User: What surface of the target does the binder cover?

Reply: The target is a cyclin-like domain-containing protein from a bony vertebrate. The site spans several helices and neighbouring loops, mixing nonpolar side chains with charged ones. Every structure and binding outcome here is computed, and none is measured.

User: Here is the target sequence: MKENKENSSPSVSLANLDHTKPCWYWDKKDLAHTPSQLEGLDPATEARYRREGARFIFDVGTRLGLHYDTLATGIIYFHRFYMFHSFKQFPRYVTGACCLFLAGKVEETPKKCKDIIKTARSLLNDVQFGQFGDDPKVNSDMLKIL

And here is the starting design, an 87-residue helical minibinder: SKLEEILELAKKGDEMNTVNFFAVHFLAARVKNKEIREEILEDLLDKLEKIDKEKENGDIDQEEMNDKFEDAFDEAIDELLKEIKKQ

This is the structural model for those sequences.
């Protein structure tokens, strides 16, 4: 009871990894100079966006029955992506869906893109889901993450 | 570039083509063999152009176009992953 109630995100604390940590093994000074903050996003908002994106990946993946390894991979991709890109340029829910999709392919537990999007629609309000109607970006910096 | 042409065609589809293009973009960067990467992207582009032409000709409707786009992207994504696993 007390351990579960004290966790800010029960799914993260149950995964044996601290998925609330903004980047895997990044130190605090790296987190103070992210692309998002250099573009003027305040640190508290970035931290919130990172938690929301990680929670979204976990919630979508759980509803789809994806294995823990796939969820962890997707969340790691998400945090790593935003060490090189800004939340102002790449909306968190589109990126989260992409990270989960790629993680499924990589971990050989694939889900159809349409199934991920259907699940996202059930979890997001109309404004949040509107991110999926925006034009995708082509950016040479994205090519360096994977 | 082929990626920019693929993007312009993907915009004619639905919301899942945002995710599909993102996936192709990410995986293509990881394929080290440039000739194989470009071949896979060219094959995807040719399929999307053919499907777009079918839509313009009235042979298929928007939902059928969206389904065909998804199949083309999924095939390209699987081919890119196969090449990455060989590396």
């Amino acid at each position: 009871m007390k351990e579960n109630k004290e966790n800010s995100s029960p799914s993260v604390s149950l995964a044996n990894l601290d998925h609330t940590k903004p980047c895997w093994y990044w130190d605090k000074k790296d987190l103070a100079h992210t692309p998002s903050q250099l573009e003027g996003l305040d640190p508290a908002t970035e931290a919130r966006y990172r938690r929301e994106g990680a929670r979204f990946i976990f919630d979508v993946g759980t509803r789809l029955g994806l294995h823990y390894d796939t969820l962890a991979t997707g969340i790691i991709y998400f945090h790593r992506f935003y060490m090189f890109h800004s939340f102002k340029q790449f909306p968190r829910y589109v990126t989260g869906a992409c990270c989960l999709f790629l993680a499924g392919k990589v971990e050989e537990t694939p889900k159809k893109c349409k199934d991920i999007i259907k699940t996202a629609r059930s979890l997001l309000n109309d404004v949040q889901f509107g991110q999926f109607g925006d034009d995708p970006k082509v950016n040479s910096d994205m090519l360096k993450i994977l | 570039s082929k990626l920019e042409e693929i993007l312009e065609l993907a915009k004619k589809g639905d919301e899942m083509n945002t995710v599909n293009f993102f996936a192709v973009h990410f995986l293509a960067a990881r394929v080290k063999n440039k000739e194989i990467r470009e071949e896979i992207l060219e094959d995807l582009l040719d399929k999307l152009e053919k499907i777009d032409k079918e839509k313009e000709n009235g042979d298929i409707d928007q939902e059928e176009m969206n389904d065909k786009f998804e199949d083309a992207f999924d095939e390209a994504i699987d081919e890119l992953l196969k090449e990455i696993k060989k590396q």

Each mutant makes its changes on the current lead, the best binder predicted so far. Is A23R a neutral change as far as binding goes?

Reply: No, it is predicted to be detrimental. It replaces a small side chain in the binder's second helix with a long, positive one. Neither the starting design nor the mutant docks reliably, so there are no trustworthy contacts to explain the drop.

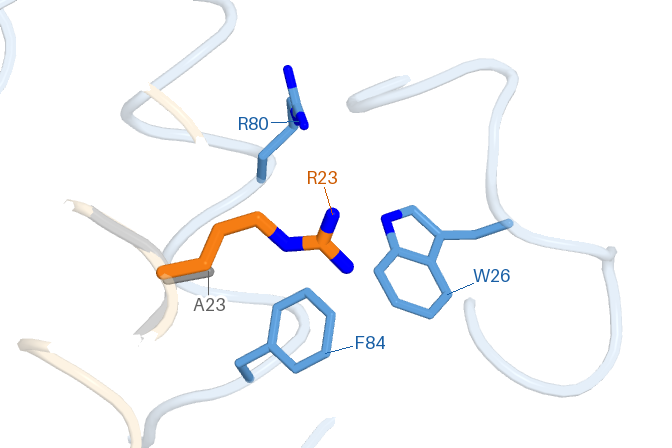
A23R near target W26, R80 and F84, with the old binder overlaid on the new pose; old side chains are gray, new ones orange and target residues blue. In every panel, a dashed line is a polar contact in that particular model; the text follows the consensus of the predictions, so the two can differ.

User: Would E15I hurt the binder's grip on the target?

Reply: Yes, it is expected to weaken binding. An acid in the loop before the second helix becomes a branched hydrocarbon, and the binder's placement stays uncertain.

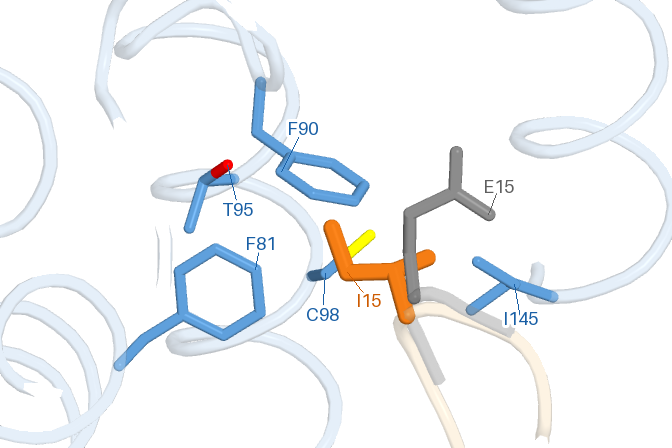
E15I near target F81, F90, T95, C98 and I145, with the old binder overlaid on the new pose.

User: Claim: D74P makes a better binder than the current lead. Agree or disagree?

Reply: Disagree; it is predicted to bind worse. Proline lacks a backbone NH and may disturb the binder's fourth helix, though without a dependable complex that is only an inference.

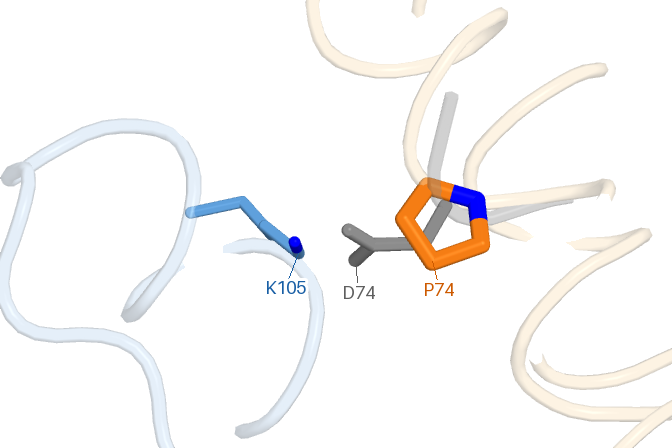
D74P near target K105, with the old binder overlaid on the new pose.

User: Is H25V neutral for binding?

Reply: No, it is modelled as detrimental. Valine removes a hydrogen-bonding side chain from the second helix, but no settled pose shows whether that is the cause.

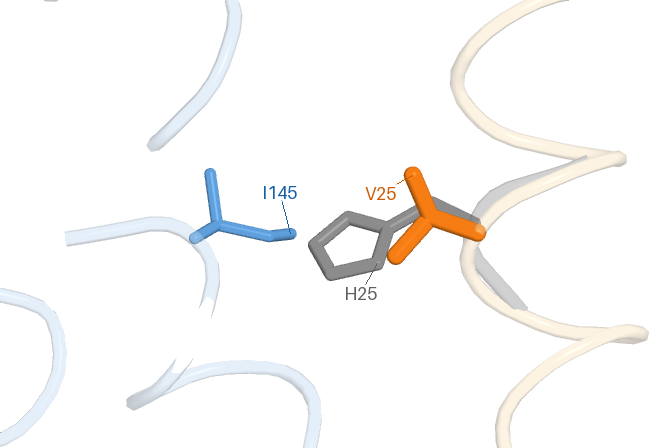
H25V near target I145, with the old binder overlaid on the new pose.

User: Would E15W loosen the grip?

Reply: Yes, predicted binding weakens, and the docking is still unresolved. Both nonpolar replacements fare worse than glutamate, which suggests this loop position suits a charged or polar residue.

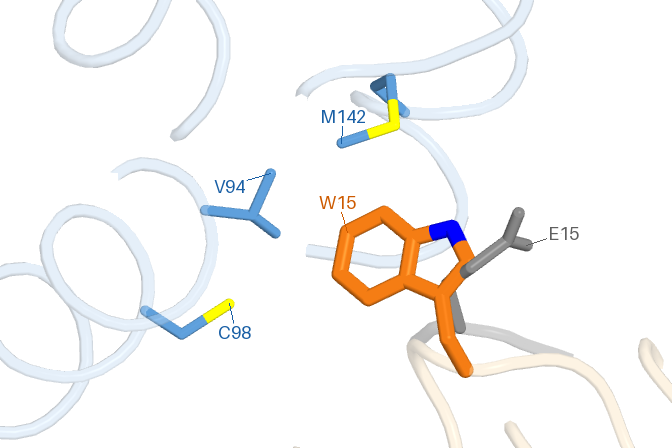
E15W near target V94, C98 and M142, with the old binder overlaid on the new pose.

User: Claim: V19I together with D74K beats the current lead. Agree?

Reply: Disagree; the pair is computed to bind worse. One change enlarges a second-helix side chain and the other reverses a fourth-helix charge. Their effects can't be separated, and no reliable pose emerges. The starting design remains the lead.

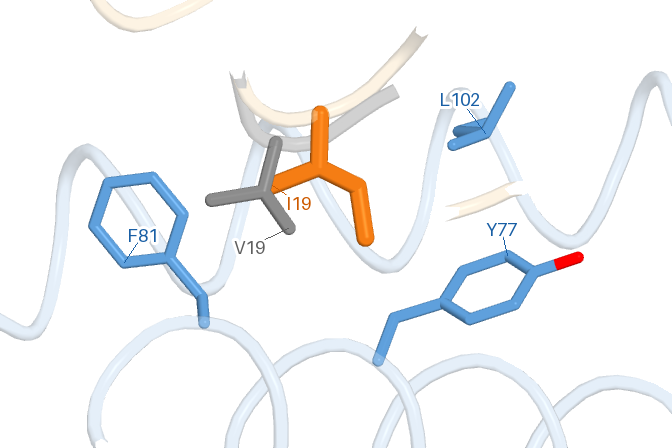
The V19I change near target Y77, F81 and L102, with the old binder overlaid on the new pose.

User: Is F22L a neutral change?

Reply: No, it is predicted to be beneficial, and it becomes the current lead. The binder now takes up a defined position, with L22 in its second helix resting against target F90, V94 and C98. Leucine stays nonpolar but is smaller and more flexible than phenylalanine, so it plausibly fits this oily patch more easily.

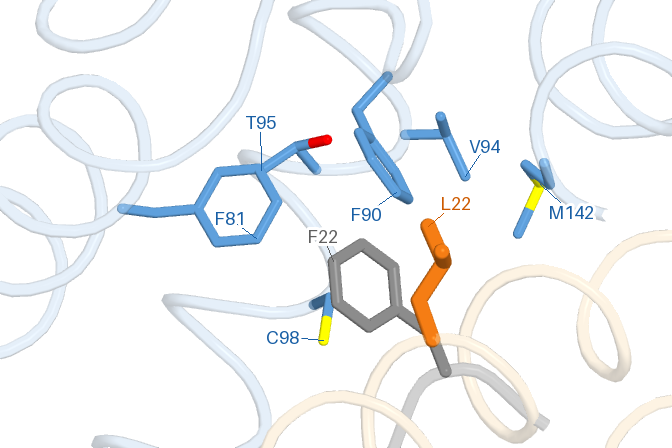
F22L among target F81, F90, V94, T95, C98 and M142.

User: Would L81E hurt the binder's hold?

Reply: Yes, severely, according to the prediction. Binder L81, in the fourth helix, lies against target K105, and with glutamate the defined pose is lost. An acid beside a lysine sounds attractive, but lysine also has a long hydrocarbon stem, which leucine probably covers better.

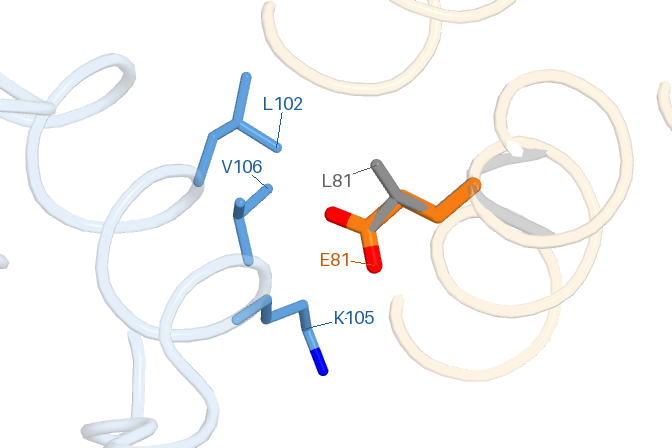
L81E near target L102, K105 and V106, with the mutant overlaid on the earlier design's pose.

User: Claim: L3K with A23L improves on the current lead. Agree or disagree?

Reply: Disagree; predicted binding is far worse. In the lead, binder L3 in the first helix just grazes target L146, while binder A23 sits against target L102. The mutant no longer docks convincingly. Either the new charge or the added bulk could be responsible.

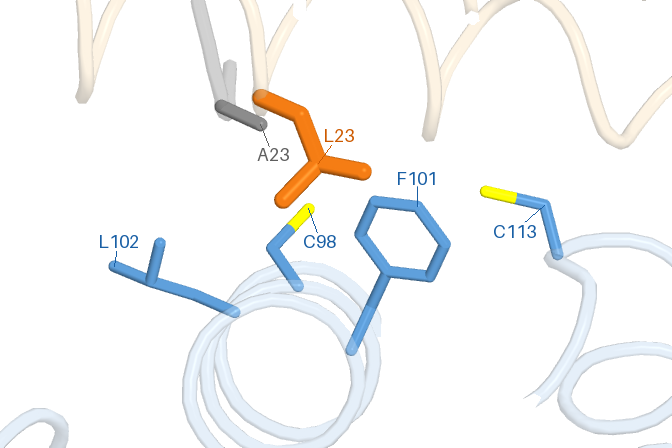
The A23L change near target C98, F101, L102 and C113.

User: Is A23H on its own neutral?

Reply: No, it is predicted to be strongly detrimental. The reliable pose disappears, and alanine's contact with target L102 goes with it. Every mutant so far with a larger residue at position 23 does worse, so the second helix probably lies too close to the target here for much more than a methyl group.

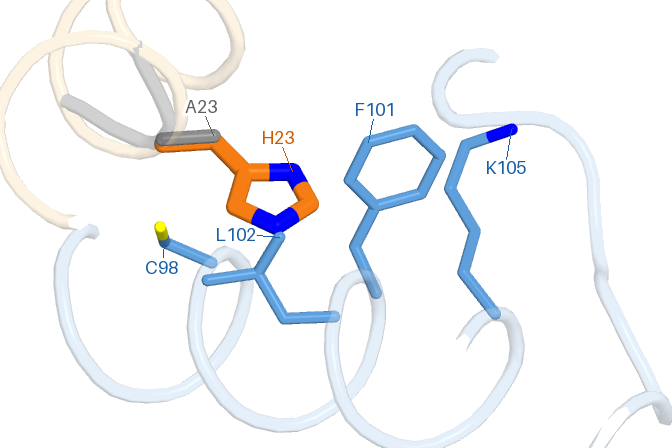
A23H near target C98, F101, L102 and K105, with the mutant overlaid on the earlier design's pose.

User: Would T18P weaken the grip?

Reply: No, it is expected to improve it greatly, and it joins F22L in the lead. Threonine only brushes target V94 and F132, whereas proline nestles against target V94 and P136. Binder D67 also gains a salt bridge to target K114. Position 18 is near the start of the second helix, where proline is well tolerated, and its ring may both stiffen that turn and supply nonpolar surface.

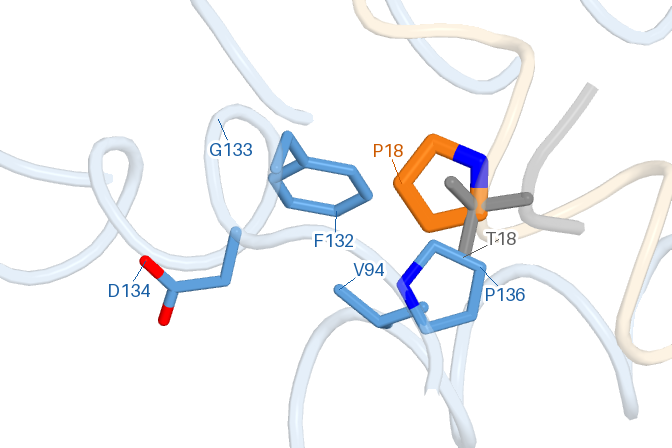
T18P among target V94, F132, G133, D134 and P136.

User: Claim: H25Q binds better than the current lead. Agree?

Reply: Agree, it is predicted to bind far better and is carried forward. Histidine leans on target M142 and L143. Glutamine keeps M142, touches V138 and hydrogen-bonds to the target backbone at K137 and N139. Elsewhere, binder E15 comes against target F129, and binder A29 against target M142. A flexible amide that both donates and accepts hydrogen bonds seems well matched to this loop, and valine offers no such group.

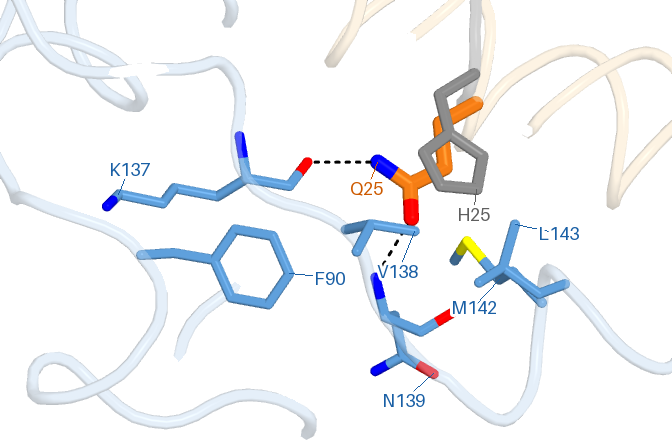
H25Q among target F90, K137, V138, N139, M142 and L143.

User: Is D59E neutral as far as binding goes?

Reply: Yes, about neutral in the prediction, so the lead keeps D59. Neither acid makes lasting contact with the target from this binder loop. The salt bridge from binder E15 to target R121 drops out, for no evident local reason and at no clear cost.

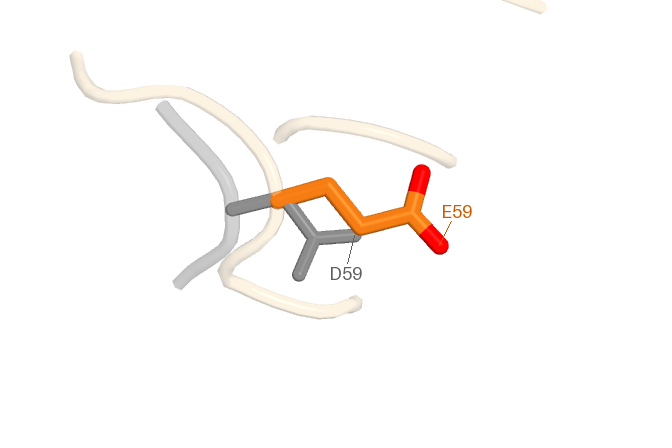
D59E, with no target residue close enough to be drawn.

User: Would E4R together with N20L hurt the grip?

Reply: No, the pair is predicted to improve it, and both enter the lead. In the first helix, binder R4 touches target L143 just as glutamate does. In the second, N20 hardly reaches target F101 and C113, while L20 fits against both. Binder S1 gains a hydrogen bond to the backbone of target L143, and binder E70 loses its packing with target K114. Leucine suits those nonpolar neighbours, but neither change is tested alone, so neither can take the credit.

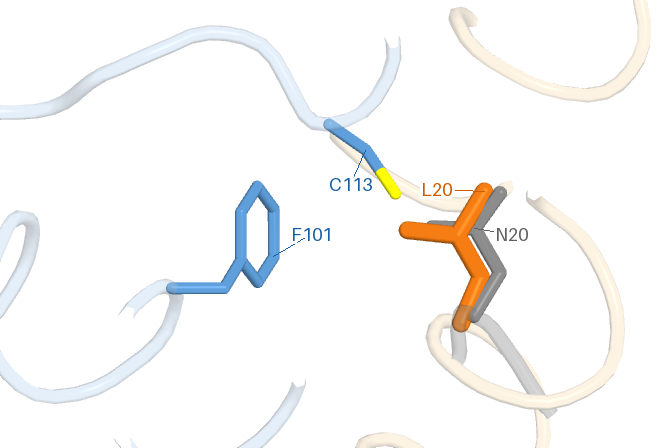
The N20L change beside target F101 and C113.

User: Claim: V19F is a better binder than the current lead. Agree or disagree?

Reply: Disagree; it is modelled to bind far worse. Binder V19 sits among target A97, C98, C113 and F132. Phenylalanine keeps A97, C98 and C113, loses F132 and reaches F101, I116 and I117, while binder E70 comes against target C113 and K114.

However, binder L20 loses target F101, binder L3 loses target M142, and the hydrogen bond from binder S1 disappears. The ring probably shifts the binder out of its best fit, so touching more residues need not help. The earlier V19I mutant fits a preference for valine too, though it carries another change.

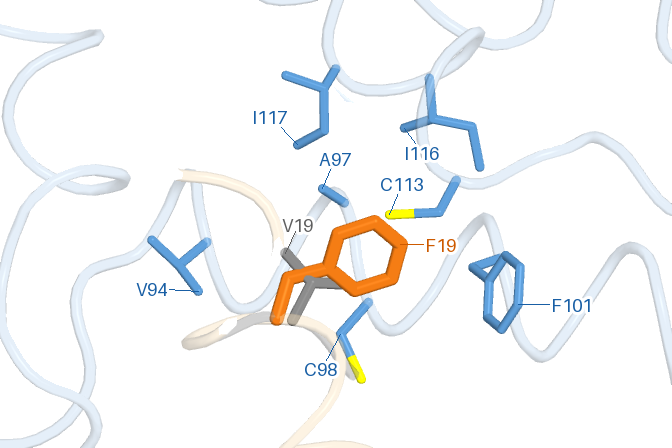
V19F among target V94, A97, C98, F101, C113, I116 and I117.

User: Is L3I a neutral change?

Reply: Yes, predicted binding is about the same, and the lead keeps L3. Leucine touches target M142, L143 and L146, while isoleucine retains only L146, and binder S1 loses its hydrogen bond to the target. This end of the first helix appears to tolerate some loosening.

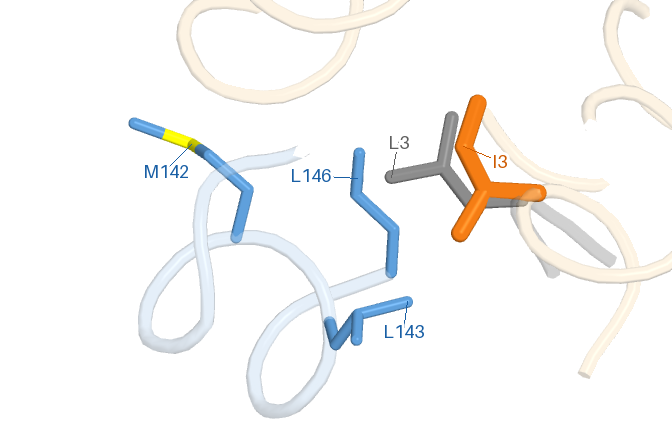
L3I beside target M142, L143 and L146.

User: Would L22I hurt the binder's grip?

Reply: No, binding is expected to hold about steady, and L22 stays. Isoleucine keeps target F90 and C98 but gives up F81 and T95. Binder F21 gains target K137, and binder L41 gains target L146. Meanwhile binder P18 loses target V94, binder L27 loses target L102, and binder K85 loses its salt bridge to target E108. The contacts alone don't explain the tie, but either medium-sized aliphatic residue seems to serve.

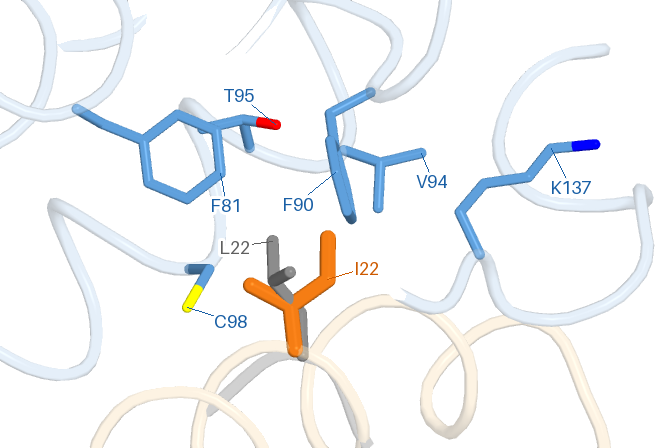
L22I among target F81, F90, V94, T95, C98 and K137.

User: Which design comes out best overall?

Reply: The one carrying E4R, T18P, N20L, F22L and H25Q. It is predicted to bind far better than the start, with a confidently modelled interface. Its sequence is: SKLREILELAKKGDEMNPVLFLAVQFLAARVKNKEIREEILEDLLDKLEKIDKEKENGDIDQEEMNDKFEDAFDEAIDELLKEIKKQ

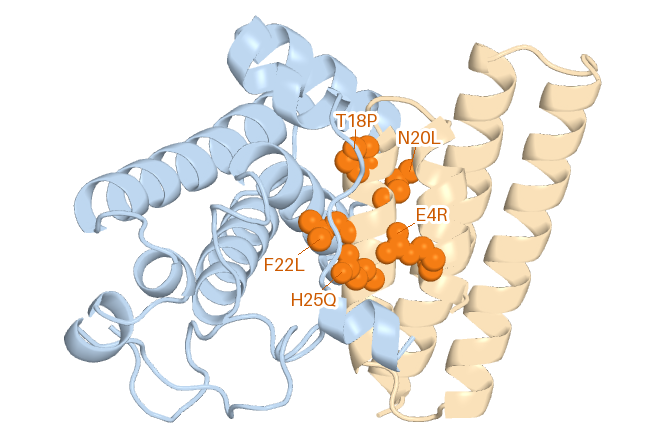
The final complex, with the target in pale blue, the binder in pale orange and side chains that differ from the start as orange spheres.

User: So what does this target want from a binder?

Reply: The predictions favor a helix of carefully sized nonpolar residues laid across its hydrophobic face. On the binder, that means proline at 18 against target V94 and P136, valine at 19 near target A97 and C98, leucine or isoleucine at 22 against target F90 and C98, and alanine at 23 against target L102. Binder L20 and F26 extend that surface, though neither is tested separately. At 25 they favor glutamine, which bonds to the target's loop backbone.

At the edges, the modelled binder covers target L143 and L146 with its first helix and sets L81 against target K105. It also forms salt bridges from binder E15 to target R121, D67 to K114, D74 and D78 to K105, and K85 to E108, although those at E15 and K85 can lapse with little predicted effect.

The predictions argue against aromatic bulk at binder positions 19 and 22, larger residues at 23 and an acid at 81. More tentatively, since those mutants never dock reliably, they also disfavor nonpolar residues at 15, valine at 25 and proline at 74.